The target was a bacterial toxin of the RelE/ParE family, part of a type II toxin-antitoxin system. Its binding site spanned a patch of strands and the helices and loops around them, and a helical minibinder of 92 residues served as the starting design.

Target sequence: MKFGKSDAKRGWDELCRTATANARRAFEVLRAQPCPFPETTRQHRLKGSLRSTTFDGQSYPLWQYEVTSGGRIWYCVDEAKRIVWLLHAGPKHPKATE

Starting binder: NNEVEEKIADDLEELDKLRKAGKIKKIRKLARRVYEMIKRAPATERSEMAAMFLLENLENVKDEEPEPDRELEELAKEVERLIAEKRRRMAA

In silico complex, binder last:
Amino acid sequence: MKFGKSDAKRGWDELCRTATANARRAFEVLRAQPCPFPETTRQHRLKGSLRSTTFDGQSYPLWQYEVTSGGRIWYCVDEAKRIVWLLHAGPKHPKATE
Amino acid sequence: NNEVEEKIADDLEELDKLRKAGKIKKIRKLARRVYEMIKRAPATERSEMAAMFLLENLENVKDEEPEPDRELEELAKEVERLIAEKRRRMAA
């Protein structure tokens, strides 16, 4: 699991601080089964034009994992390198904090 | 800047609530306003992500509503182009 955007690093650190058990479970889930089949309501590809995203010059499937009832992780998977790239972590509508 | 970003975040949260309540007319108005605010915002990771969150909201409405909404489908296409524009400007 690696961070592809600064927003993801910031959000992941916040989840580890405020929802430690959920963050640990998310790490274990993404390490063991980053691209489940069948997809579930908690772990699935995004829809429409968001089914894929460009990262580091390449197109990858874009996935979501629901880490808490109000928070999610957006990620893509480089299967050849076995890397899970976190692109976003935290609430659906992140606010600037003081 | 922070006020605009907080307003965008507040409105995205409201869009999610309106979607769960099935209030399509209110979604149309608010989504257009959010789109315009994001469009005017500087091209940053935050405004790119805000556009992606807006697009996700619109795709969820499409999936959850039994009948297509042409205005929201057209807005979703505009948001797709906005995401591409933000990415181009950040790369420049």
């Amino acid at each position: 699991m690696k961070f592809g955007k600064s927003d993801a690093k910031r959000g992941w650190d916040e989840l580890c601080r405020t929802a430690t058990a959920n963050a640990r479970r998310a790490f274990e889930v993404l390490r063991a089964q980053p691209c489940p089949f069948p997809e579930t309501t908690r772990q699935h590809r995004l829809k429409g034009s968001l089914r894929s995203t460009t990262f580091d010059g390449q197109s990858y499937p874009l996935w979501q994992y629901e880490v808490t009832s109000g928070g999610r992780i957006w990620y893509c998977v480089d299967e050849a390198k076995r890397i899970v790239w976190l692109l976003h972590a935290g609430p659906k509508h992140p606010k600037a904090t003081e | 800047n922070n006020e605009v970003e907080e307003k965008i975040a507040d409105d995205l949260e409201e869009l999610d609530k309106l979607r769960k309540a099935g209030k399509i007319k209110k979604i149309r108005k608010l989504a257009r306003r959010v789109y315009e605010m994001i469009k005017r915002a500087p091209a940053t990771e935050r405004s790119e992500m805000a556009a992606m969150f807006l697009l996700e909201n619109l795709e969820n409405v499409k999936d959850e509503e039994p009948e297509p909404d042409r205005e929201l489908e057209e807005l979703a296409k505009e948001v797709e182009r906005l995401i591409a524009e933000k990415r181009r400007r950040m790369a420049a």

Every structure and effect described here was computed, with each modelled complex judged at its interface, and none was measured. A script chose the swaps, all in the binder. Each mutant was built on and compared with the template, meaning the best design so far.

## Mutant 1

In p.Glu6Met/p.Asp10Glu/p.Glu48Tyr, Glu6 had grazed target Ala96, while Asp10 and Glu48 had formed salt bridges with target Lys95 and Lys5. Predicted affinity fell sharply, and the binder could not be placed reliably. Tyrosine cannot supply the negative charge that paired with Lys5, one plausible cause.

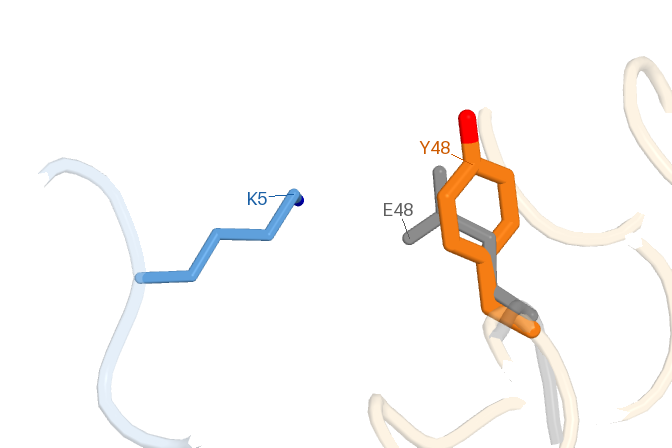
The p.Glu48Tyr swap overlaid on the template's pose near target Lys5, with the old side chain gray, the new one orange and target residues blue. The close-ups each come from a single predicted structure, whose polar contacts are dashed; the text counts only contacts that most of the models share.

## Mutant 2

Before p.Asn2Met/p.Glu13Leu/p.Asp16Glu, Asn2 had no steady partner, Glu13 lay against target His93, and Asp16 paired with target Lys92. The mutant was predicted to bind worse. Its position on the target was uncertain, so contacts offered no explanation.

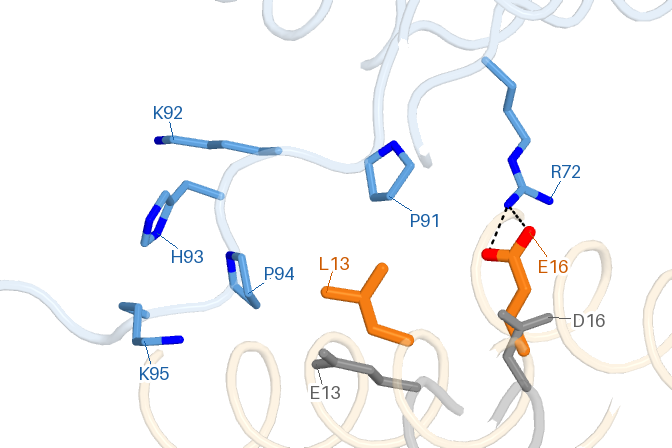
The p.Glu13Leu/p.Asp16Glu swaps beside target Arg72, Lys92 and His93.

## Mutant 3

The swaps p.Ala9Val/p.Glu56Ala/p.Arg87Ala replaced Ala9, which skimmed target His93 and Pro94; Glu56, which touched target Leu50 and Trp74 and paired with Arg72; and Arg87, hydrogen-bonded to target Thr53. They were predicted to be deleterious. No dependable pose emerged, perhaps because alanine could make neither polar interaction.

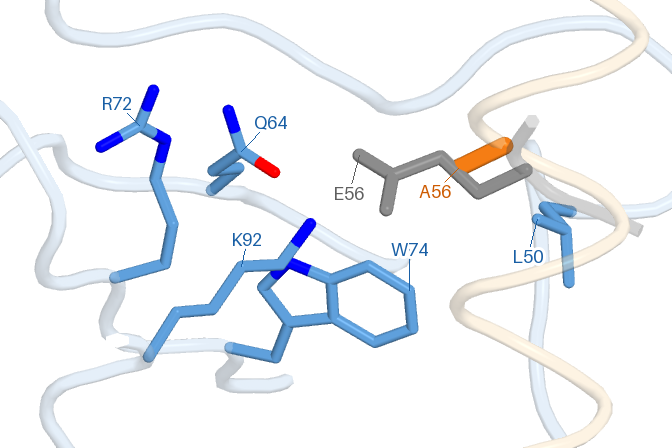
The p.Glu56Ala swap near target Leu50, Arg72 and Trp74.

## Mutant 4

With p.Glu56Asn/p.Asn57His/p.Met90Arg, the partner of target Arg72 changed again. Asn57 had only brushed target Lys92, and Met90 had no lasting contact. Predicted affinity was lower, with the binding mode unresolved. Leaving Arg72 without an acidic partner may have contributed.

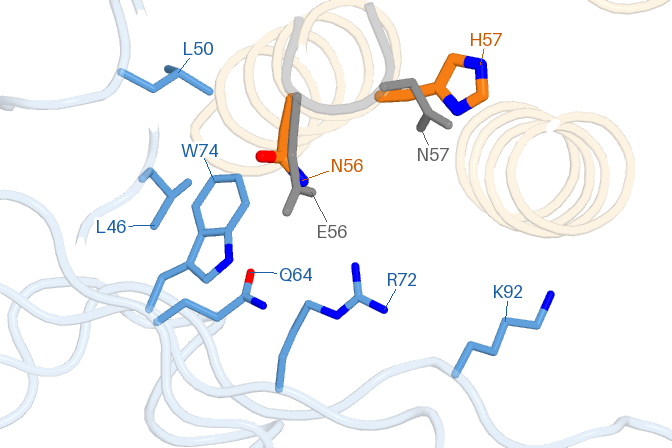
The p.Glu56Asn/p.Asn57His swaps near target Arg72, Trp74 and Lys92.

## Mutant 5

Besides positions 9 and 56, p.Ala9Ser/p.Phe53Met/p.Glu56Asn altered Phe53, which had nestled among target Arg72, Trp74, His88, Lys92 and Pro94. The combination was predicted to destabilize the complex greatly. No clear placement was found, possibly because central packing and a salt bridge were disturbed together.

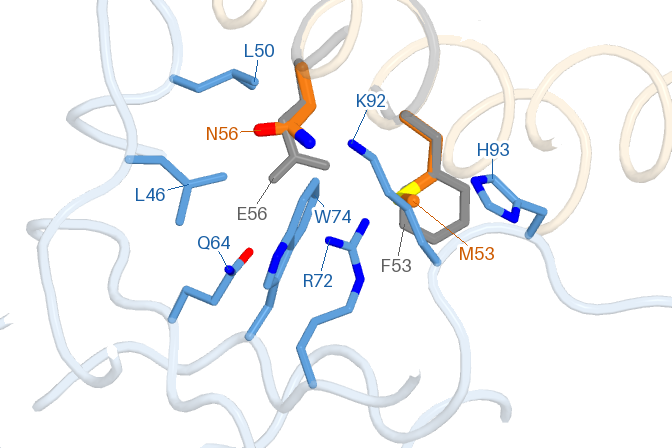
The p.Phe53Met/p.Glu56Asn swaps overlaid on the template's pose near target Arg72, Trp74 and His93.

## Mutant 6

The residues replaced in p.Asp10Glu/p.Glu48Leu/p.Arg87Leu had made polar contacts with target Lys95, Lys5 and Thr53, respectively. Predicted affinity was much lower, and the pose was unreliable. Leucine offers neither charge nor side-chain hydrogen bonds, although the Glu10 shared with mutant 1 was also a suspect.

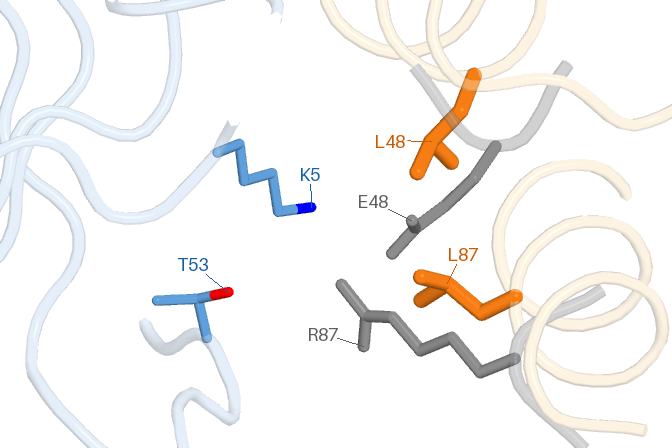
The p.Glu48Leu/p.Arg87Leu swaps with target Lys5 and Thr53.

## Mutant 7

In p.Glu13Phe/p.Met52Asp/p.Glu59Leu, Glu13 had rested on target His93 and Met52 on target Trp74, while Glu59 had skirted target Lys47 to Ser49. This binder was predicted to bind far worse and found no well-defined position. Burying aspartate's charge against a hydrophobic patch was probably costly.

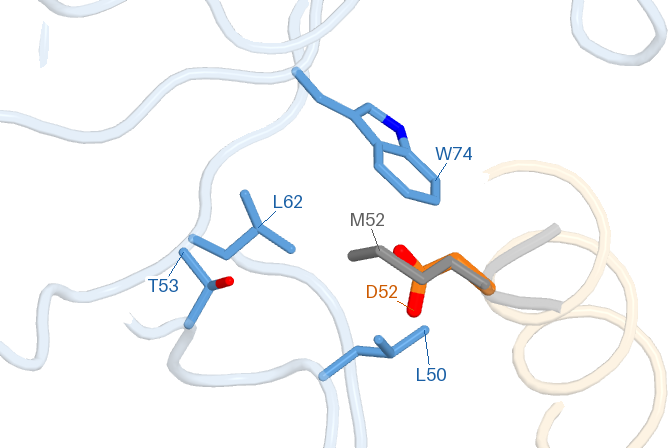
The p.Met52Asp swap overlaid on the template's pose near target Leu50, Leu62 and Trp74.

## Mutant 8

The set p.Asp16Glu/p.Arg46Ser/p.Phe53Tyr changed the partner of target Lys92, an arginine at the fringe of target Lys95 and Ala96, and the ring against target Trp74 and His88. Predicted affinity fell, leaving the pose in doubt. Tyrosine's added hydroxyl may have been hard to accommodate.

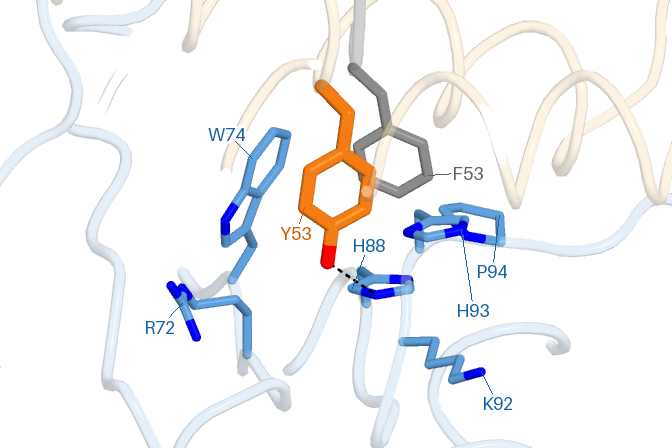
The p.Phe53Tyr swap among target Arg72, Trp74 and His88.

## Mutant 9

Before p.Glu6Asp/p.Asp16Lys/p.Glu59Asn, Glu6 and Glu59 had only glancing contacts near target Ala96 and Lys47, and Asp16 paired with target Lys92. Predicted affinity rose sharply, and this mutant became the template.

Asp6 lay against target Lys95 and hydrogen-bonded to the Ala96 backbone, while Asn59 bonded to the target's Lys47 backbone. Lys16 had no steady partner, but binder Arg46 gained a salt bridge with target Asp7. The shorter polar side chains may have suited the exposed loop backbones, though no swap was tested alone.

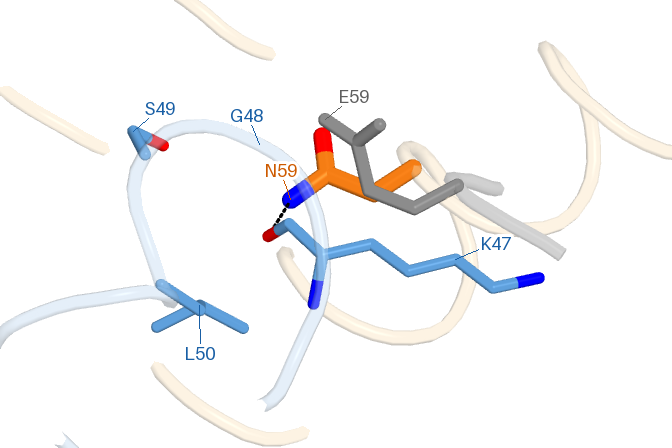
The p.Glu59Asn swap beside target Lys47, Gly48 and Ser49.

## Mutant 10

In p.Asn1Tyr/p.Leu12His/p.Glu56Ser, Asn1 had been free of steady contacts, Leu12 had grazed target His93, and Glu56 had engaged target Arg72 and Trp74. The swaps were predicted to be strongly deleterious, and no trustworthy pose resulted. Serine was probably too small to cover Trp74, and it left Arg72 unpaired.

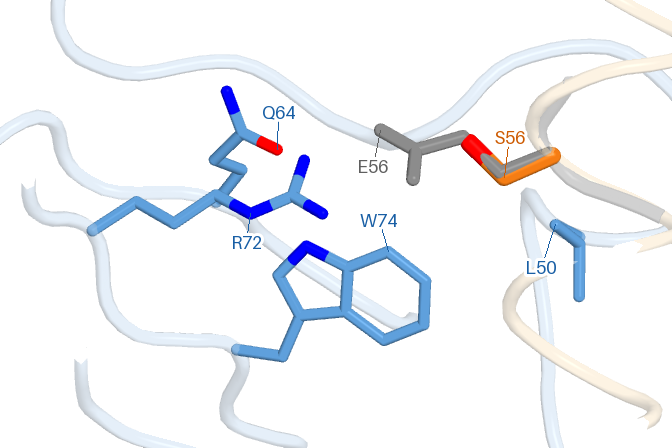
The p.Glu56Ser swap overlaid on the template's pose near target Arg72 and Trp74.

## Mutant 11

The swaps p.Phe53Trp/p.Leu55Gln/p.Asp63Leu replaced residues touching target Trp74, His88 and His93 (Phe53), Leu50 (Leu55) and Lys47 (Asp63). Predicted affinity fell steeply, and placement was uncertain. Added bulk at 53, polarity against Leu50 and the loss of the Lys47 salt bridge could each have mattered.

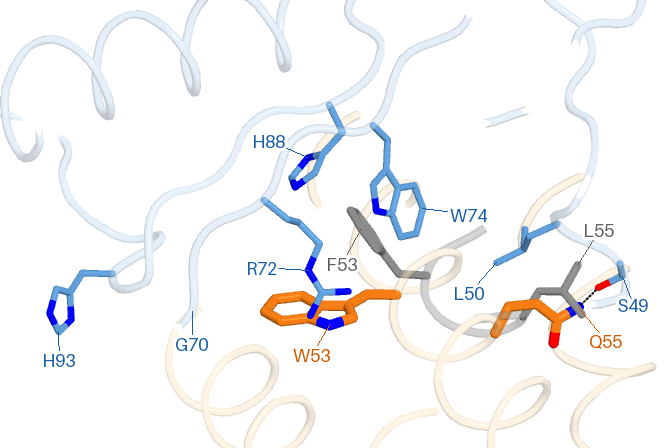
The p.Phe53Trp/p.Leu55Gln swaps near target Leu50, Trp74 and His88.

## Mutant 12

Of the residues in p.Asp6Glu/p.Ile24Val/p.Met90Ala, only Asp6 had steadily touched the target, at Lys95 and Ala96. The mutant was predicted to bind worse. Glu6 lost those contacts and approached target Glu98, and binder Asp10 lost its bridge to Lys95. The longer acid may have reached into charge repulsion.

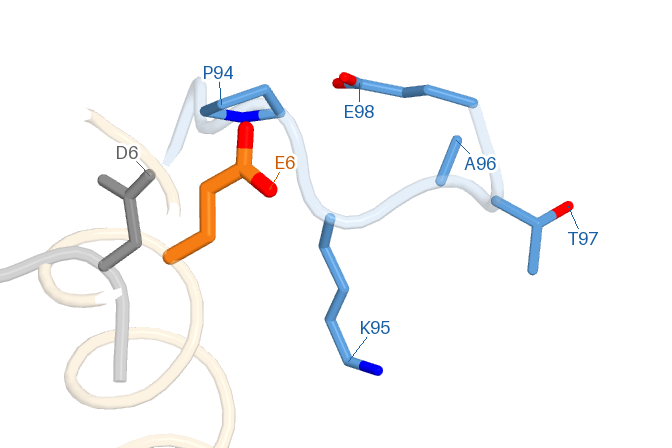
The p.Asp6Glu swap near target Lys95, Ala96 and Glu98.

## Mutant 13

Before p.Glu5Leu/p.Met49Arg/p.Arg87Phe, Glu5 had leaned on target Ala96, Met49 had contacted target Lys5 and Trp74, and Arg87 had bonded to target Thr53. Predicted affinity was far lower, with no convincing pose. Arginine at 49 probably brought unwelcome charge to a packing site beside Lys5, and phenylalanine could not keep the hydrogen bond.

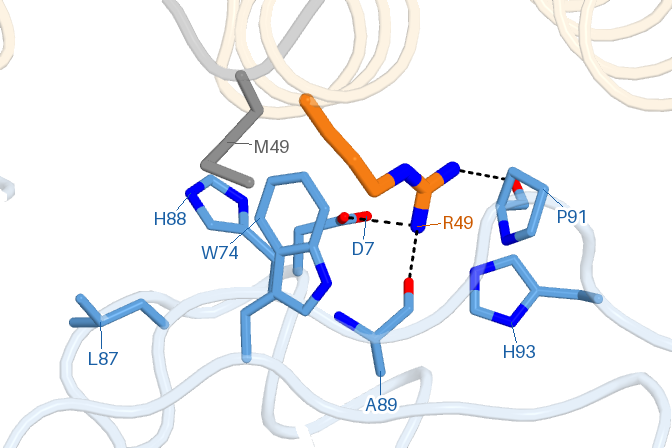
The p.Met49Arg swap near target Trp74, Leu87 and His88.

## Mutant 14

In p.Lys16Glu/p.Ile27Val/p.Glu56His, Lys16 and Ile27 had lacked steady partners, whereas Glu56 had paired with target Arg72 and touched Trp74. These swaps were predicted to stabilize the complex and were carried into the template.

His56 stayed against Trp74, and Glu16 took over the Arg72 salt bridge. Val27 made no steady contact. This handover may explain why losing Glu56 was tolerated here: Arg72 still had an acid, supplied by another helix.

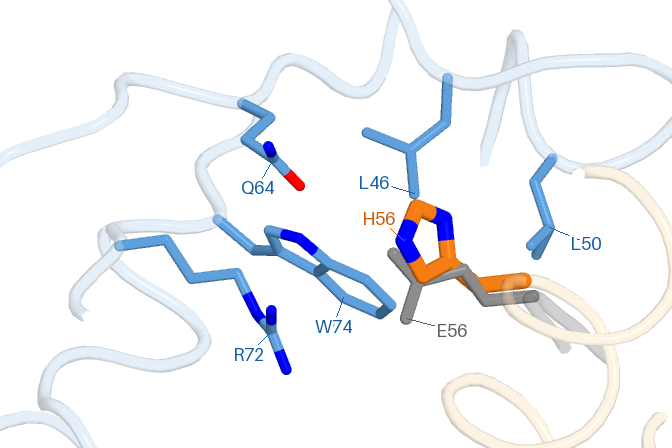
The p.Glu56His swap near target Leu50, Arg72 and Trp74.

## Mutant 15

With p.Ala9Tyr/p.Arg40Lys/p.Met49Ile, the old contacts were Ala9 on target His93 and Lys95, none for Arg40, and Met49 on target Lys5, Trp74 and Leu87. Predicted affinity fell. Tyr9 and Lys40 had no steady partners, and Ile49 touched Lys5 and His88 but lost Trp74 and Leu87. A branched side chain seemingly lacked methionine's reach.

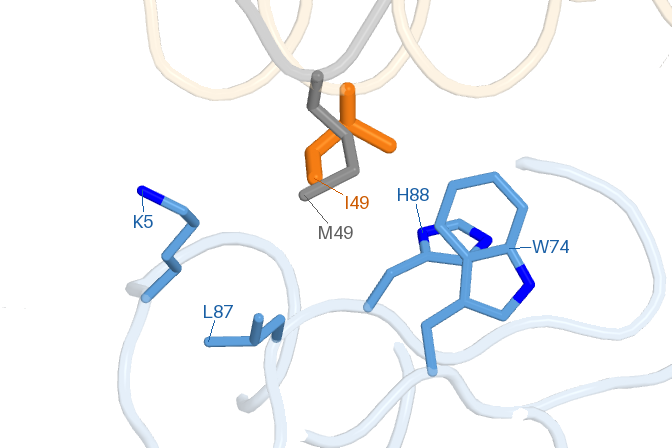
The p.Met49Ile swap among target Lys5, Trp74, Leu87 and His88.

## Mutant 16

Alongside Ala9 and the noncontacting Met90, p.Ala9Tyr/p.Arg46Phe/p.Met90Ile replaced Arg46, which paired with target Asp7, touched Ala96 and sat near the like-charged Arg10. The result was predicted to be highly deleterious. Tyr9 rested on target His93 and Pro94, but Phe46 and Ile90 made no steady contact. Losing the Asp7 bridge was the likeliest cause.

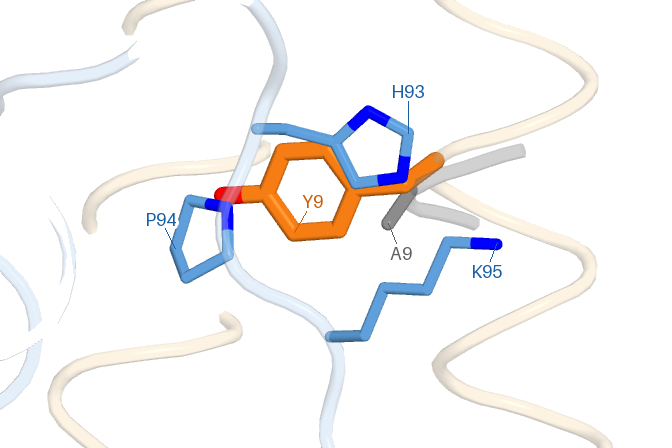
The p.Ala9Tyr swap beside target His93, Pro94 and Lys95.

## Mutant 17

The residues changed by p.Ala9Tyr/p.Glu13Asp/p.Phe53Leu had all touched target His93. Ala9 also met target Lys95, Glu13 met Lys92, and Phe53 met Trp74 and His88. The set was predicted to be beneficial and gave the new template.

Asp13 settled against target Pro91 and hydrogen-bonded to the Lys92 backbone. Leu53 kept Trp74 and His88, while Tyr9 merely grazed target Asp7. Smaller side chains at 13 and 53 may have let this target loop fit better.

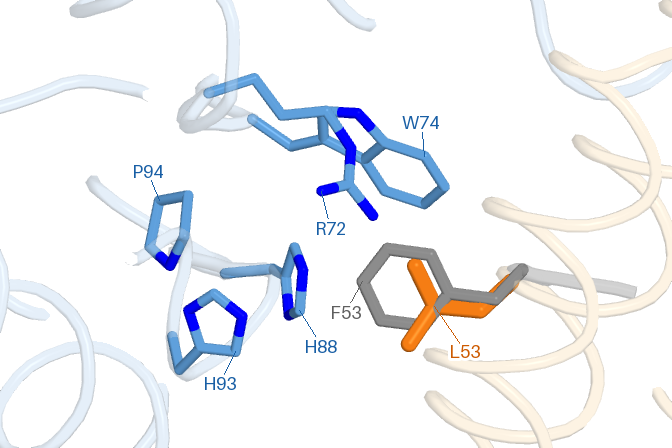
The p.Phe53Leu swap near target Trp74, His88 and His93.

## Mutant 18

In p.Asp6Lys/p.Glu36Arg/p.Leu53Phe, neither Asp6 nor Glu36 had a steady contact in the current template, and Leu53 lay against target Trp74 and His88. Predicted affinity fell markedly. Phe53 kept both contacts and added target Arg72, yet binder Asp13 lost its hold on Pro91 and Lys92. The ring may have shifted the fit. Lys6 and Arg36 had no steady partners, but their positive charge could also have opposed this basic site.

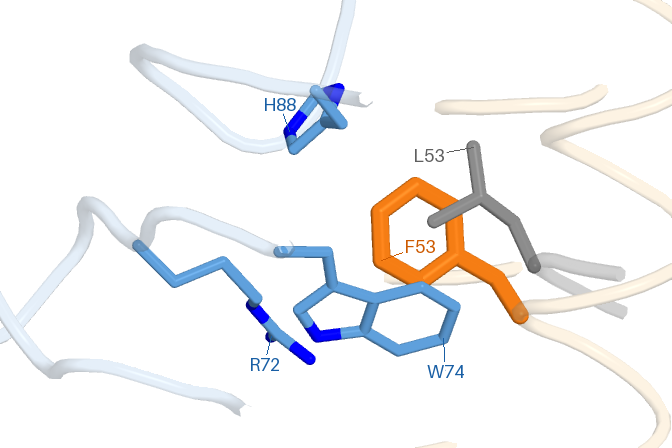
The p.Leu53Phe swap with target Arg72, Trp74 and His88.

## Mutant 19

Before p.Met49Thr/p.Met52Val/p.Asn60Glu, Met49 had spanned target Lys5, Trp74, Leu87 and His88, Met52 had touched target Leu50, and Asn60 had bonded to target Lys47. Predicted affinity was lower. Val52 contacted Leu50 and Trp74, and Glu60 formed a salt bridge with Lys47, but Thr49 only brushed Lys5 and His88. Binder Arg87 also lost its bond to target Thr53. The gains apparently could not offset these losses.

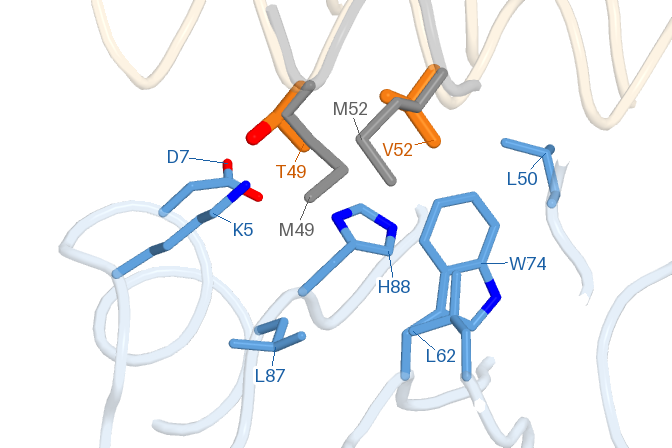
The p.Met49Thr/p.Met52Val swaps near target Leu50, Trp74 and His88.

## What the target wanted

Mutant 17 was the best design overall, with a confidently modelled interface and much higher predicted affinity than the start. It carried p.Glu6Asp/p.Ala9Tyr/p.Glu13Asp/p.Asp16Glu/p.Ile27Val/p.Phe53Leu/p.Glu56His/p.Glu59Asn.

Final binder: NNEVEDKIYDDLDELEKLRKAGKIKKVRKLARRVYEMIKRAPATERSEMAAMLLLHNLNNVKDEEPEPDRELEELAKEVERLIAEKRRRMAA

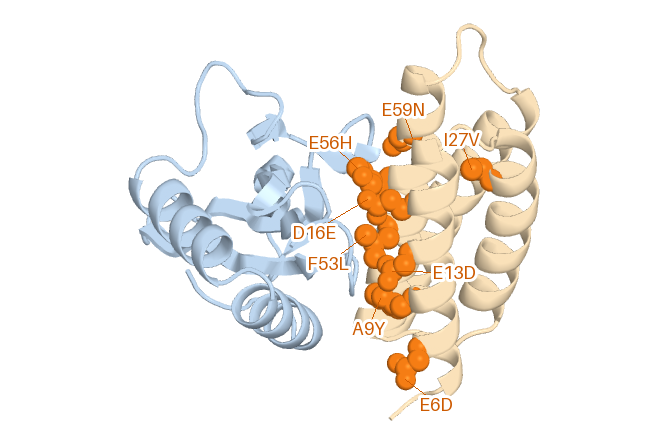
The whole final complex, with the target pale blue, the binder pale orange and side chains that differ from the start as orange spheres.

Since swaps always came in threes, preferences at single positions remained inferences. The predictions favored a hydrophobic center on the binder's third helix: long, flexible Met49 and compact Leu53 against target Trp74 and His88, with Met52 and Leu55 covering target Leu50. His56 added packing on Trp74.

Around that center, they favored complementary charges, with binder Glu16, Glu48 and Asp63 meeting target Arg72, Lys5 and Lys47, and binder Arg46 meeting target Asp7. Short polar residues suited the target's loops, with Asp13 at the Lys92 backbone and Asn59 and Asn60 at Lys47. On the fourth helix, binder Glu80 and Arg87 hydrogen-bonded to target Ser49 and Thr53.

The predictions disfavored mutants that shortened or charged position 49, put an acid at 52, enlarged 53, or removed a salt bridge to the target without making new polar contacts.